Scientist: A tyrosine on one of the target's helices meets three consecutive residues of our nanobody's CDR3 loop. The target is a YCII-related domain-containing protein from Oceanospirillales, possibly just one domain of it.

The target sequence is: MRLACIFTDKIEMNEHRKMYGSDHLNYLKENNKEILIGGGFRDEVDGQFVGGMWILEVASFERATELIENDPYFVPELRSYKLKLWGKACDEPVVL

The starting nanobody is: QVQLVESGGGSVQPGGSLRLSCVVSGYTFSRLNHGWFRQVPGKGLEWVSGIIARIDRAYYADSVKGRFTISQDNAKNTVYLQMNSLKPEDTAMYYCAAGRIPGISSERYLYWGKGTQVTVSS

Structure prediction before any mutation:
């Protein structure tokens, strides 16, 4: 199943990102068959990150939760998330 | 050599209180993040509570919020877990753990104590 995960971060998450950024990127790389793409949200160009989004291809919601909560960025007091089933509107491949 | 030594476990009646201690050695206490996990025989580890050392921010599993309080004393290299309003389902072996990355997954924690037993029964 394909899921979208929307992250919402508290302000304190910005320092956590700085400390664990390499660990997070390695985690995304190690799990890139299930975490298909991830990125950060900003409210302004060159602004600070306020959250993020993943697109996942996983066997279950439980597997998605496991991947999210195992991420070096995930601490419940700093980051929350919502999961939704998701699908591409068009079939054309996209390279970002 | 790294050691984490839990103490303060024991038997109490439902509604009772216990305070666990975890004394650490072999690393600079303030450089790591500490947490508590528990395990019922035949089940996996369950995350209980953690502290983000850098900002001194505690966080808790939903099952213990409002009843348990994690704290630390940097001068004594000690992490505490104050457990109030204990329930039979809190019966478990409790482990202190430390890791570089804070979180709720046991994979984030590199160093582990041997545990202290908590038993809550009538």
């Amino acid at each position: 199943m394909r899921l979208a995960c929307i992250f919402t971060d508290k302000i304190e998450m910005n320092e956590h990102r700085k400390m664990y950024g390499s660990d997070h990127l390695n985690y995304l790389k190690e799990n890139n068959k299930e975490i298909l793409i991830g990125g950060g949200f900003r409210d302004e160009v060159d602004g600070q990150f306020v959250g993020g989004m993943w697109i996942l291809e996983v066997a279950s919601f439980e597997r998605a939760t496991e991947l999210i909560e195992n991420d070096p960025y995930f601490v419940p007091e700093l980051r929350s998330y919502k999961l939704k089933l998701w699908g591409k509107a068009c079939d054309e491949p996209v390279v970002l | 050599q790294v050691q984490l030594v839990e103490s303060g476990g024991g038997s109490v009646q439902p509604g009772g209180s216990l305070r666990l201690s975890c004394v650490v050695s072999g690393y600079t206490f303030s450089r790591l993040n500490h947490g508590w996990f528990r395990q019922v025989p035949g089940k996996g580890l369950e995350w209980v509570s953690g502290i983000i050392a850098r900002i001194d921010r505690a966080y808790y599993a939903d099952s213990v919020k409002g009843r348990f309080t994690i704290s630390q004393d940097n001068a004594k290299n000690t992490v505490y877990l104050q457990m109030n309003s204990l329930k039979p389902e809190d019966t478990a072996m409790y482990y202190c753990a430390a890791g570089r990355i804070p979180g709720i997954s046991s994979e984030r924690y590199l160093y582990w104590g041997k545990g202290t037993q908590v038993t809550v029964s009538s």

Colleague: That is target Tyr20, numbering each chain sequentially rather than by an antibody scheme. CDR3 also reaches target Asp23, Asn70 and Pro72, while CDR2 lies against the target loop from Val75 to Leu78. All structures and binding outcomes here are computed, not measured.

Scientist: Replacements are always in the binder, and the residues they touch are the target's. Each variant is compared with the baseline, the best design so far. In CDR2, Ile55 grazes target Glu12 and Leu78; in CDR3, Ser105 hydrogen-bonds to Asn70. Do you estimate that p.Ile55Leu with p.Ser105Thr strengthens, weakens or preserves binding?

Colleague: Strengthens, by this estimate, so both enter the baseline. Leu55 makes the same light contacts, and Thr105 keeps the hydrogen bond. Threonine's extra methyl may steady the loop, but the contacts don't explain the gain.

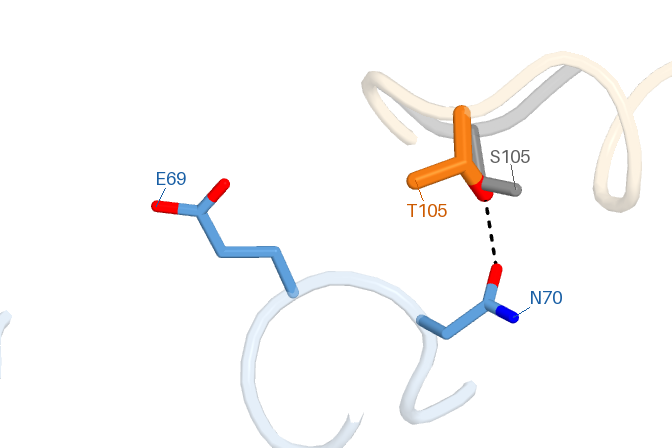
Binder p.Ser105Thr beside target Glu69 and Asn70, with the old side chain gray, the new one orange and target residues blue. In every panel, a dashed line is a polar contact in that particular model; some don't hold up in repeat predictions, and the text doesn't count them.

Scientist: In CDR3, Ile101 rests against target Tyr20, Asp23 and Pro72, and Pro102 against His16, Tyr20 and Val75. Evaluate the effect of p.Ile101Ala with p.Pro102Tyr on affinity.

Colleague: Predicted affinity decreases sharply, and no reliable complex emerges. Alanine gives up nonpolar surface, while tyrosine adds bulk and removes proline's backbone restraint. Either could unseat the loop.

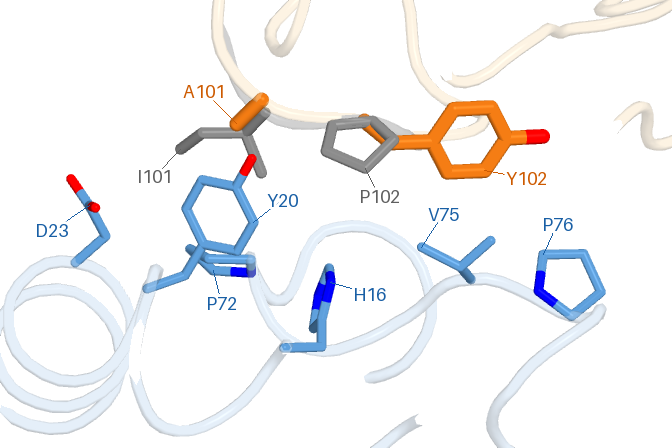
Binder p.Ile101Ala and p.Pro102Tyr near target His16, Tyr20, Asp23, Pro72 and Val75.

Scientist: Ile52, in CDR2, leans on target Val75 and Leu78. Could you tell me whether p.Ile52Val, with p.Pro102Arg at that same proline, tends to improve or spoil binding?

Colleague: It tends to spoil it badly in the predictions, leaving the placement uncertain. Valine shortens a hydrophobic contact, and a long, charged arginine probably suits the proline's snug position poorly.

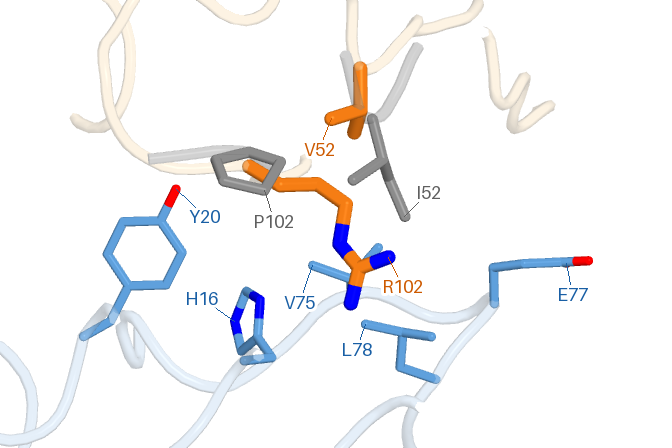
Binder p.Ile52Val and p.Pro102Arg near target His16, Tyr20, Val75 and Leu78.

Scientist: Leu55 only brushes the target, whereas Arg100 forms a salt bridge with target Asp23 and a backbone hydrogen bond to Tyr20. True or false: p.Leu55Phe with p.Arg100Lys binds less tightly than the baseline.

Colleague: True, it is predicted to bind far less tightly, with no dependable arrangement. Lysine keeps the charge but lacks arginine's reach and forked hydrogen-bonding tip. The larger ring at 55 could equally be responsible.

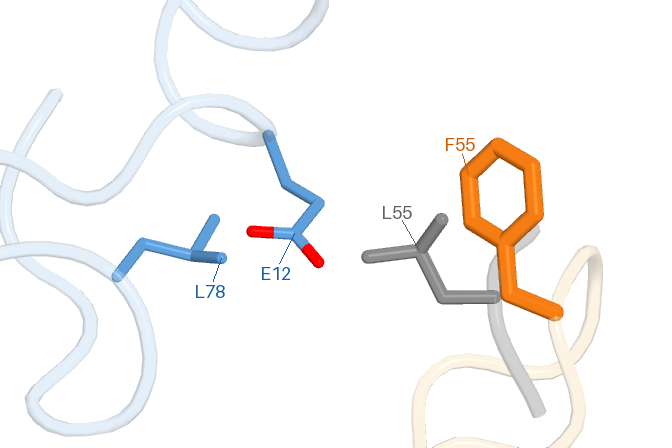
Binder p.Leu55Phe near target Glu12 and Leu78.

Scientist: Ile52 still touches target Val75 and Leu78, and Arg108 in CDR3 skims Asn70 and Pro72. What is your estimate for p.Ile52Thr with p.Arg108Leu?

Colleague: It weakens binding greatly, by this estimate, and the binder finds no clear seat. Threonine brings a hydroxyl to a greasy patch, and leucine removes a positive charge facing an acidic surface. Both may cost something.

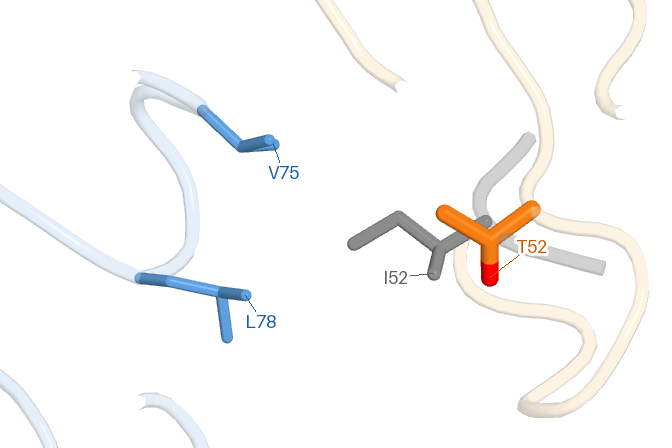
Binder p.Ile52Thr near target Val75 and Leu78.

Scientist: Glu107, in the baseline's CDR3, hydrogen-bonds to target Asn70, and Ile101 covers Tyr20, Asp23 and Pro72. Evaluate p.Ile101Thr with p.Glu107Lys.

Colleague: Computed affinity falls steeply. Thr101 keeps the same neighbors, but Lys107 only grazes Glu66 and Asn70. Binder Arg100 loses its bond to Tyr20, although binder Asn33 gains one. The lost bonds and threonine's smaller nonpolar surface plausibly outweigh any attraction between lysine and the target's acids.

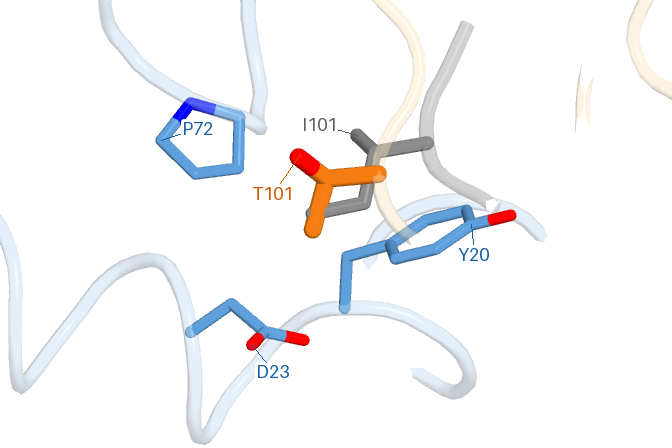
Binder p.Ile101Thr near target Tyr20, Asp23 and Pro72.

Scientist: Ile104, in CDR3, nestles against target Glu69, Phe74 and Pro76, and Thr105 hydrogen-bonds to Asn70. Does p.Ile104Phe with p.Thr105Ala tend to improve or spoil binding?

Colleague: It tends to spoil it, as modelled. Phe104 lies along Glu66, Glu69 and Asn70 instead, and both new residues make backbone hydrogen bonds to Asn70. However, the hydroxyl at 105 is gone, and binder Ile52, Tyr59 and Ile101 each lose a contact, suggesting a looser fit overall.

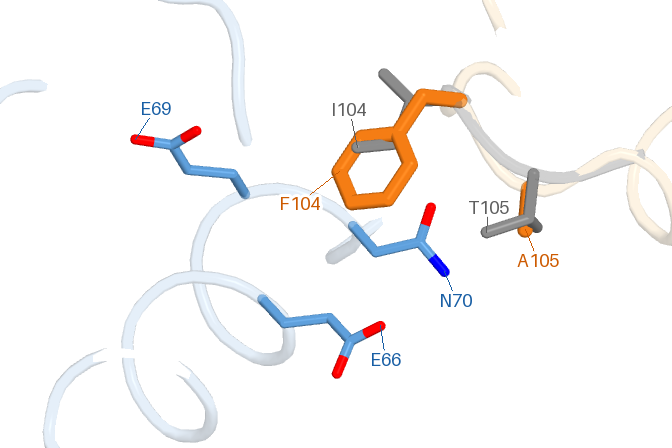
Binder p.Ile104Phe and p.Thr105Ala near target Glu66, Glu69 and Asn70.

Scientist: In CDR2, Arg57 forms a salt bridge with target Glu12 and touches Glu77, while Tyr59 lies on Val75 and Pro76. True or false: p.Arg57Asn with p.Tyr59His binds less tightly than the baseline.

Colleague: False; it is predicted to bind more tightly, and both replacements join the baseline. The binder shifts. Asn57 meets Val75 and Glu77, while His59 hydrogen-bonds to Glu69 and sits against Phe74 and Pro76. Binder Leu55 gains Val75, and Ile104 gains Glu66 and a backbone bond to Asn70. The shorter side chains may permit a seating that repays the lost salt bridge and lost packing on His16, Tyr20 and Leu78.

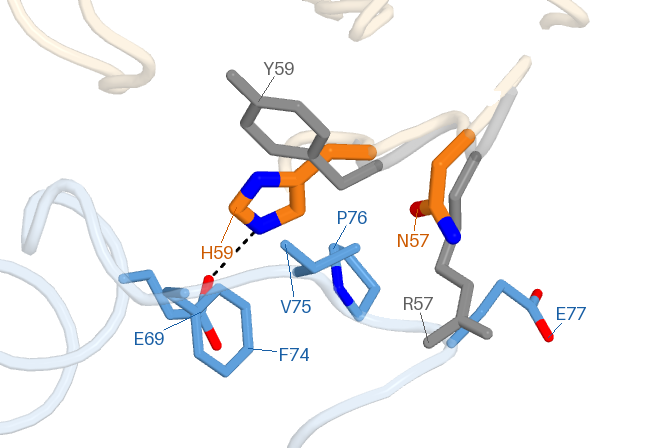
Binder p.Arg57Asn and p.Tyr59His near target Glu69, Phe74, Val75, Pro76 and Glu77.

Scientist: So Asn57 touches target Val75 and Glu77. Arg108 now lies against Tyr27, Asn70 and Pro72, hydrogen-bonding to the Asn70 backbone. Would p.Asn57Arg with p.Arg108Ser strengthen, weaken or preserve binding?

Colleague: Weaken it severely, by this estimate, with no trustworthy complex. Serine is probably too short to replace those contacts at 108. Arginine was accommodated at 57 earlier, but may not suit the shifted arrangement.

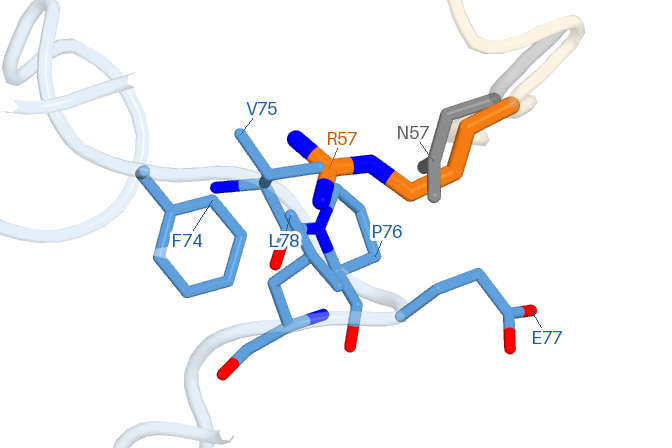
Binder p.Asn57Arg beside the target loop from Phe74 to Leu78.

Scientist: His59 bonds to target Glu69 and touches Phe74 and Pro76, while Glu107 now hardly reaches Asn70. Evaluate p.His59Asn with p.Glu107Ser.

Colleague: Expected affinity drops a long way. Neither new residue keeps a consistent contact with the target. Asparagine can donate a hydrogen bond, but lacks histidine's reach and ring. Position 59 had more to lose, making it the likelier cause, though it isn't isolated.

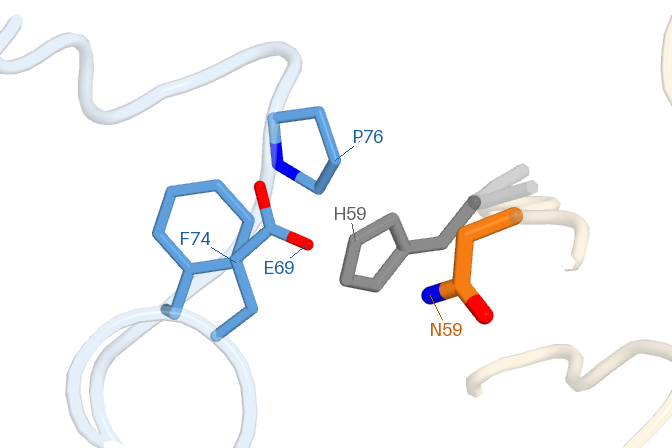
Binder p.His59Asn near target Glu69, Phe74 and Pro76.

Scientist: Ile52 now rests on target Val75 alone, and Gly103 in CDR3 just brushes Asn70. Does p.Ile52His with p.Gly103Ala tend to help or harm binding?

Colleague: The prediction is substantial harm, with no settled binding position. A polar ring may match valine poorly. Glycine also allows backbone angles that alanine resists, so even one added methyl could distort the loop.

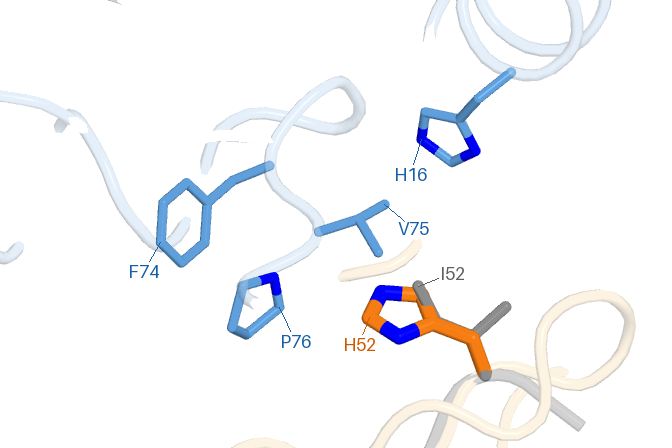
Binder p.Ile52His near target His16, Phe74, Val75 and Pro76.

Scientist: Ile101 contacts target Asp23 and Pro72, and Glu107 remains at the fringe by Asn70. True or false: p.Ile101Glu with p.Glu107Met binds less tightly than the baseline.

Colleague: True, much less tightly in the computation, which cannot place it convincingly. Glutamate would put a negative charge beside Asp23 and reduce the nonpolar cover on Pro72. Methionine's share is unknown.

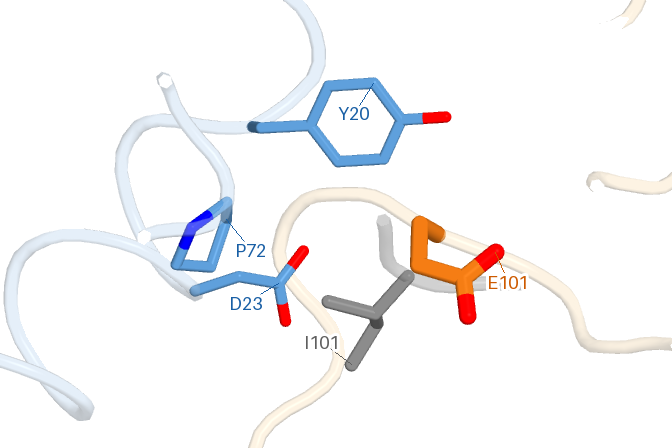
Binder p.Ile101Glu near target Tyr20, Asp23 and Pro72.

Scientist: Asn33, in CDR1, lightly touches target Tyr20. Ile104 lies along Glu66, Glu69 and Asn70, with its backbone bond to Asn70. Your best estimate for p.Asn33Gln with p.Ile104Leu?

Colleague: Binding is estimated to weaken greatly, and the docking becomes unreliable. Both changes are conservative, and the contacts offer no explanation. Perhaps isoleucine's branching next to the backbone shapes the loop, or glutamine's extra length crowds it.

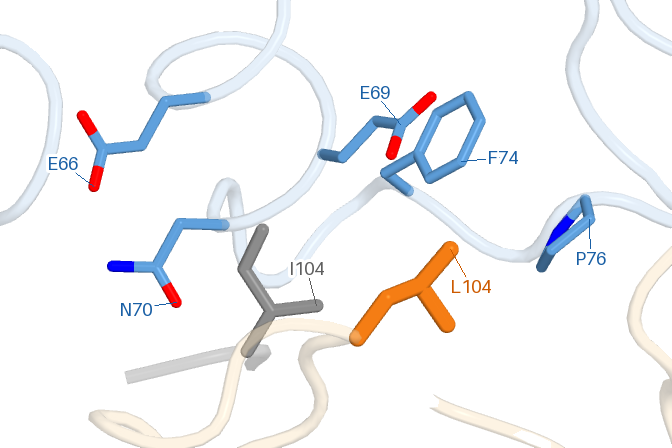
Binder p.Ile104Leu near target Glu66, Glu69, Asn70, Phe74 and Pro76.

Scientist: Ile52 sits on target Val75, and Arg108 spans Tyr27, Asn70 and Pro72. Evaluate p.Ile52Phe with p.Arg108Ser.

Colleague: Modelled affinity decreases heavily, without a credible complex. Phenylalanine is hydrophobic but may be too bulky here. Both variants containing Ser108 fare poorly, which points toward a need for arginine, although each carries a second replacement.

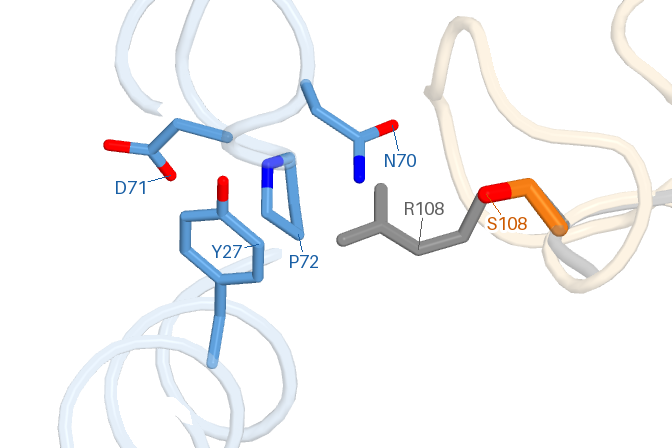
Binder p.Arg108Ser near target Tyr27, Asn70, Asp71 and Pro72.

Scientist: His59 holds target Glu69, Phe74 and Pro76, and Thr105 bonds to Asn70 through both backbone and side chain. Does restoring the starting residues, p.His59Tyr with p.Thr105Ser, tend to improve or spoil binding?

Colleague: It tends to spoil it considerably, in the predictions. The binder shifts, with Tyr59 back on Val75, Pro76 and Glu77 and no bond to Glu69. Ser105 keeps only one bond to Asn70. Binder Ile101 and Pro102 recover earlier contacts, but Leu55 and Asn57 lose theirs. Asn57 therefore seems to be useful only with suitable partners, such as His59.

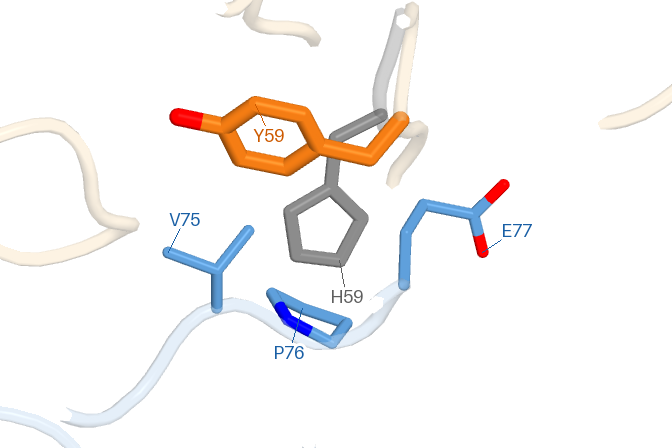
Binder p.His59Tyr near target Val75, Pro76 and Glu77.

Scientist: Asn57 touches target Val75 and Glu77, and Ile104 follows the helix at Glu66, Glu69 and Asn70. True or false: p.Asn57Arg with p.Ile104Phe binds less tightly than the baseline.

Colleague: True; predicted binding is far weaker, and its geometry is unresolved. Both replacements add bulk and may crowd the shifted interface. Each also appears in an earlier unfavorable pair, so neither can be singled out.

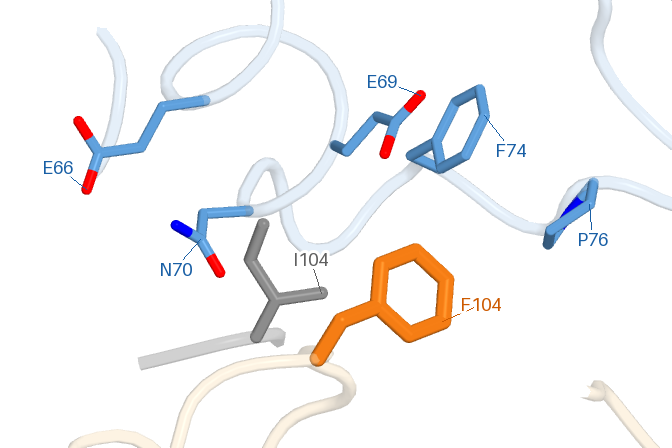
Binder p.Ile104Phe near target Glu66, Glu69, Asn70, Phe74 and Pro76.

Scientist: Arg100 still pairs with target Asp23 and bonds to Tyr20, and Ile104 lies by Glu66, Glu69 and Asn70. Would p.Arg100Thr with p.Ile104Asp strengthen, weaken or preserve binding?

Colleague: Weaken it drastically, by this estimate, leaving no believable arrangement. Threonine cannot form the salt bridge, and aspartate would probably be repelled by the two glutamates.

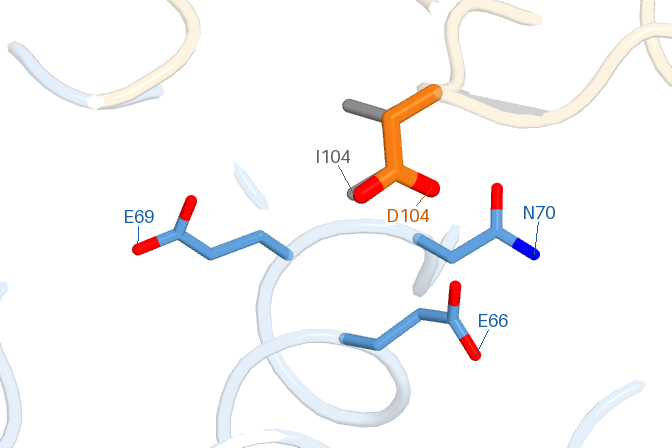
Binder p.Ile104Asp near target Glu66, Glu69 and Asn70.

Scientist: Which design comes out best overall?

Colleague: The one carrying p.Ile55Leu, p.Arg57Asn, p.Tyr59His and p.Ser105Thr. It is predicted to bind better than the start, with moderate confidence in its interface.

Its sequence is: QVQLVESGGGSVQPGGSLRLSCVVSGYTFSRLNHGWFRQVPGKGLEWVSGIIARLDNAHYADSVKGRFTISQDNAKNTVYLQMNSLKPEDTAMYYCAAGRIPGITSERYLYWGKGTQVTVSS

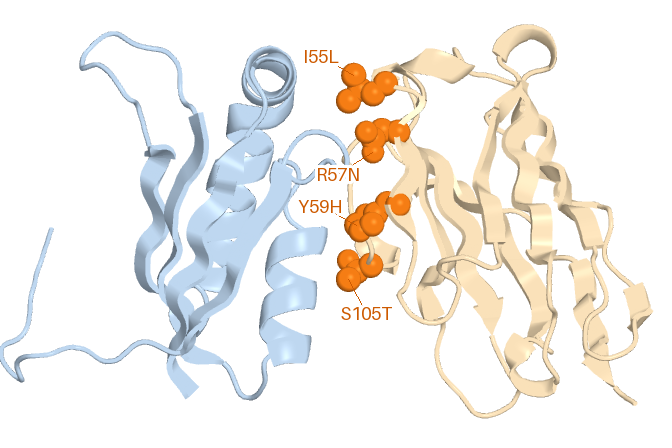
The whole final complex, with the target pale blue, the binder pale orange and side chains that differ from the start as orange spheres.

Scientist: What does this target want from a binder?

Colleague: The predictions favor arginine at binder position 100 for target Asp23, and at 108 for Tyr27, Asn70 and Pro72. They favor compact nonpolar packing, with Ile101 on Pro72, Pro102 on Tyr20 and Ile104 along the helix, followed by Thr105 hydrogen-bonding to Asn70. In CDR2, they favor aliphatic Ile52 and Leu55 on target Val75, and a short, polar Asn57 together with His59, whose ring bonds to Glu69 and covers Phe74 and Pro76.

Because the replacements come in pairs, individual preferences remain inferences. The predictions argue against acids at 101 or 104, shorter side chains at 100 or 108, large ones at 102, and polar or aromatic ones at 52. They also caution against adding bulk at 57 or 104 in the shifted arrangement, or assuming that a conservative replacement is harmless.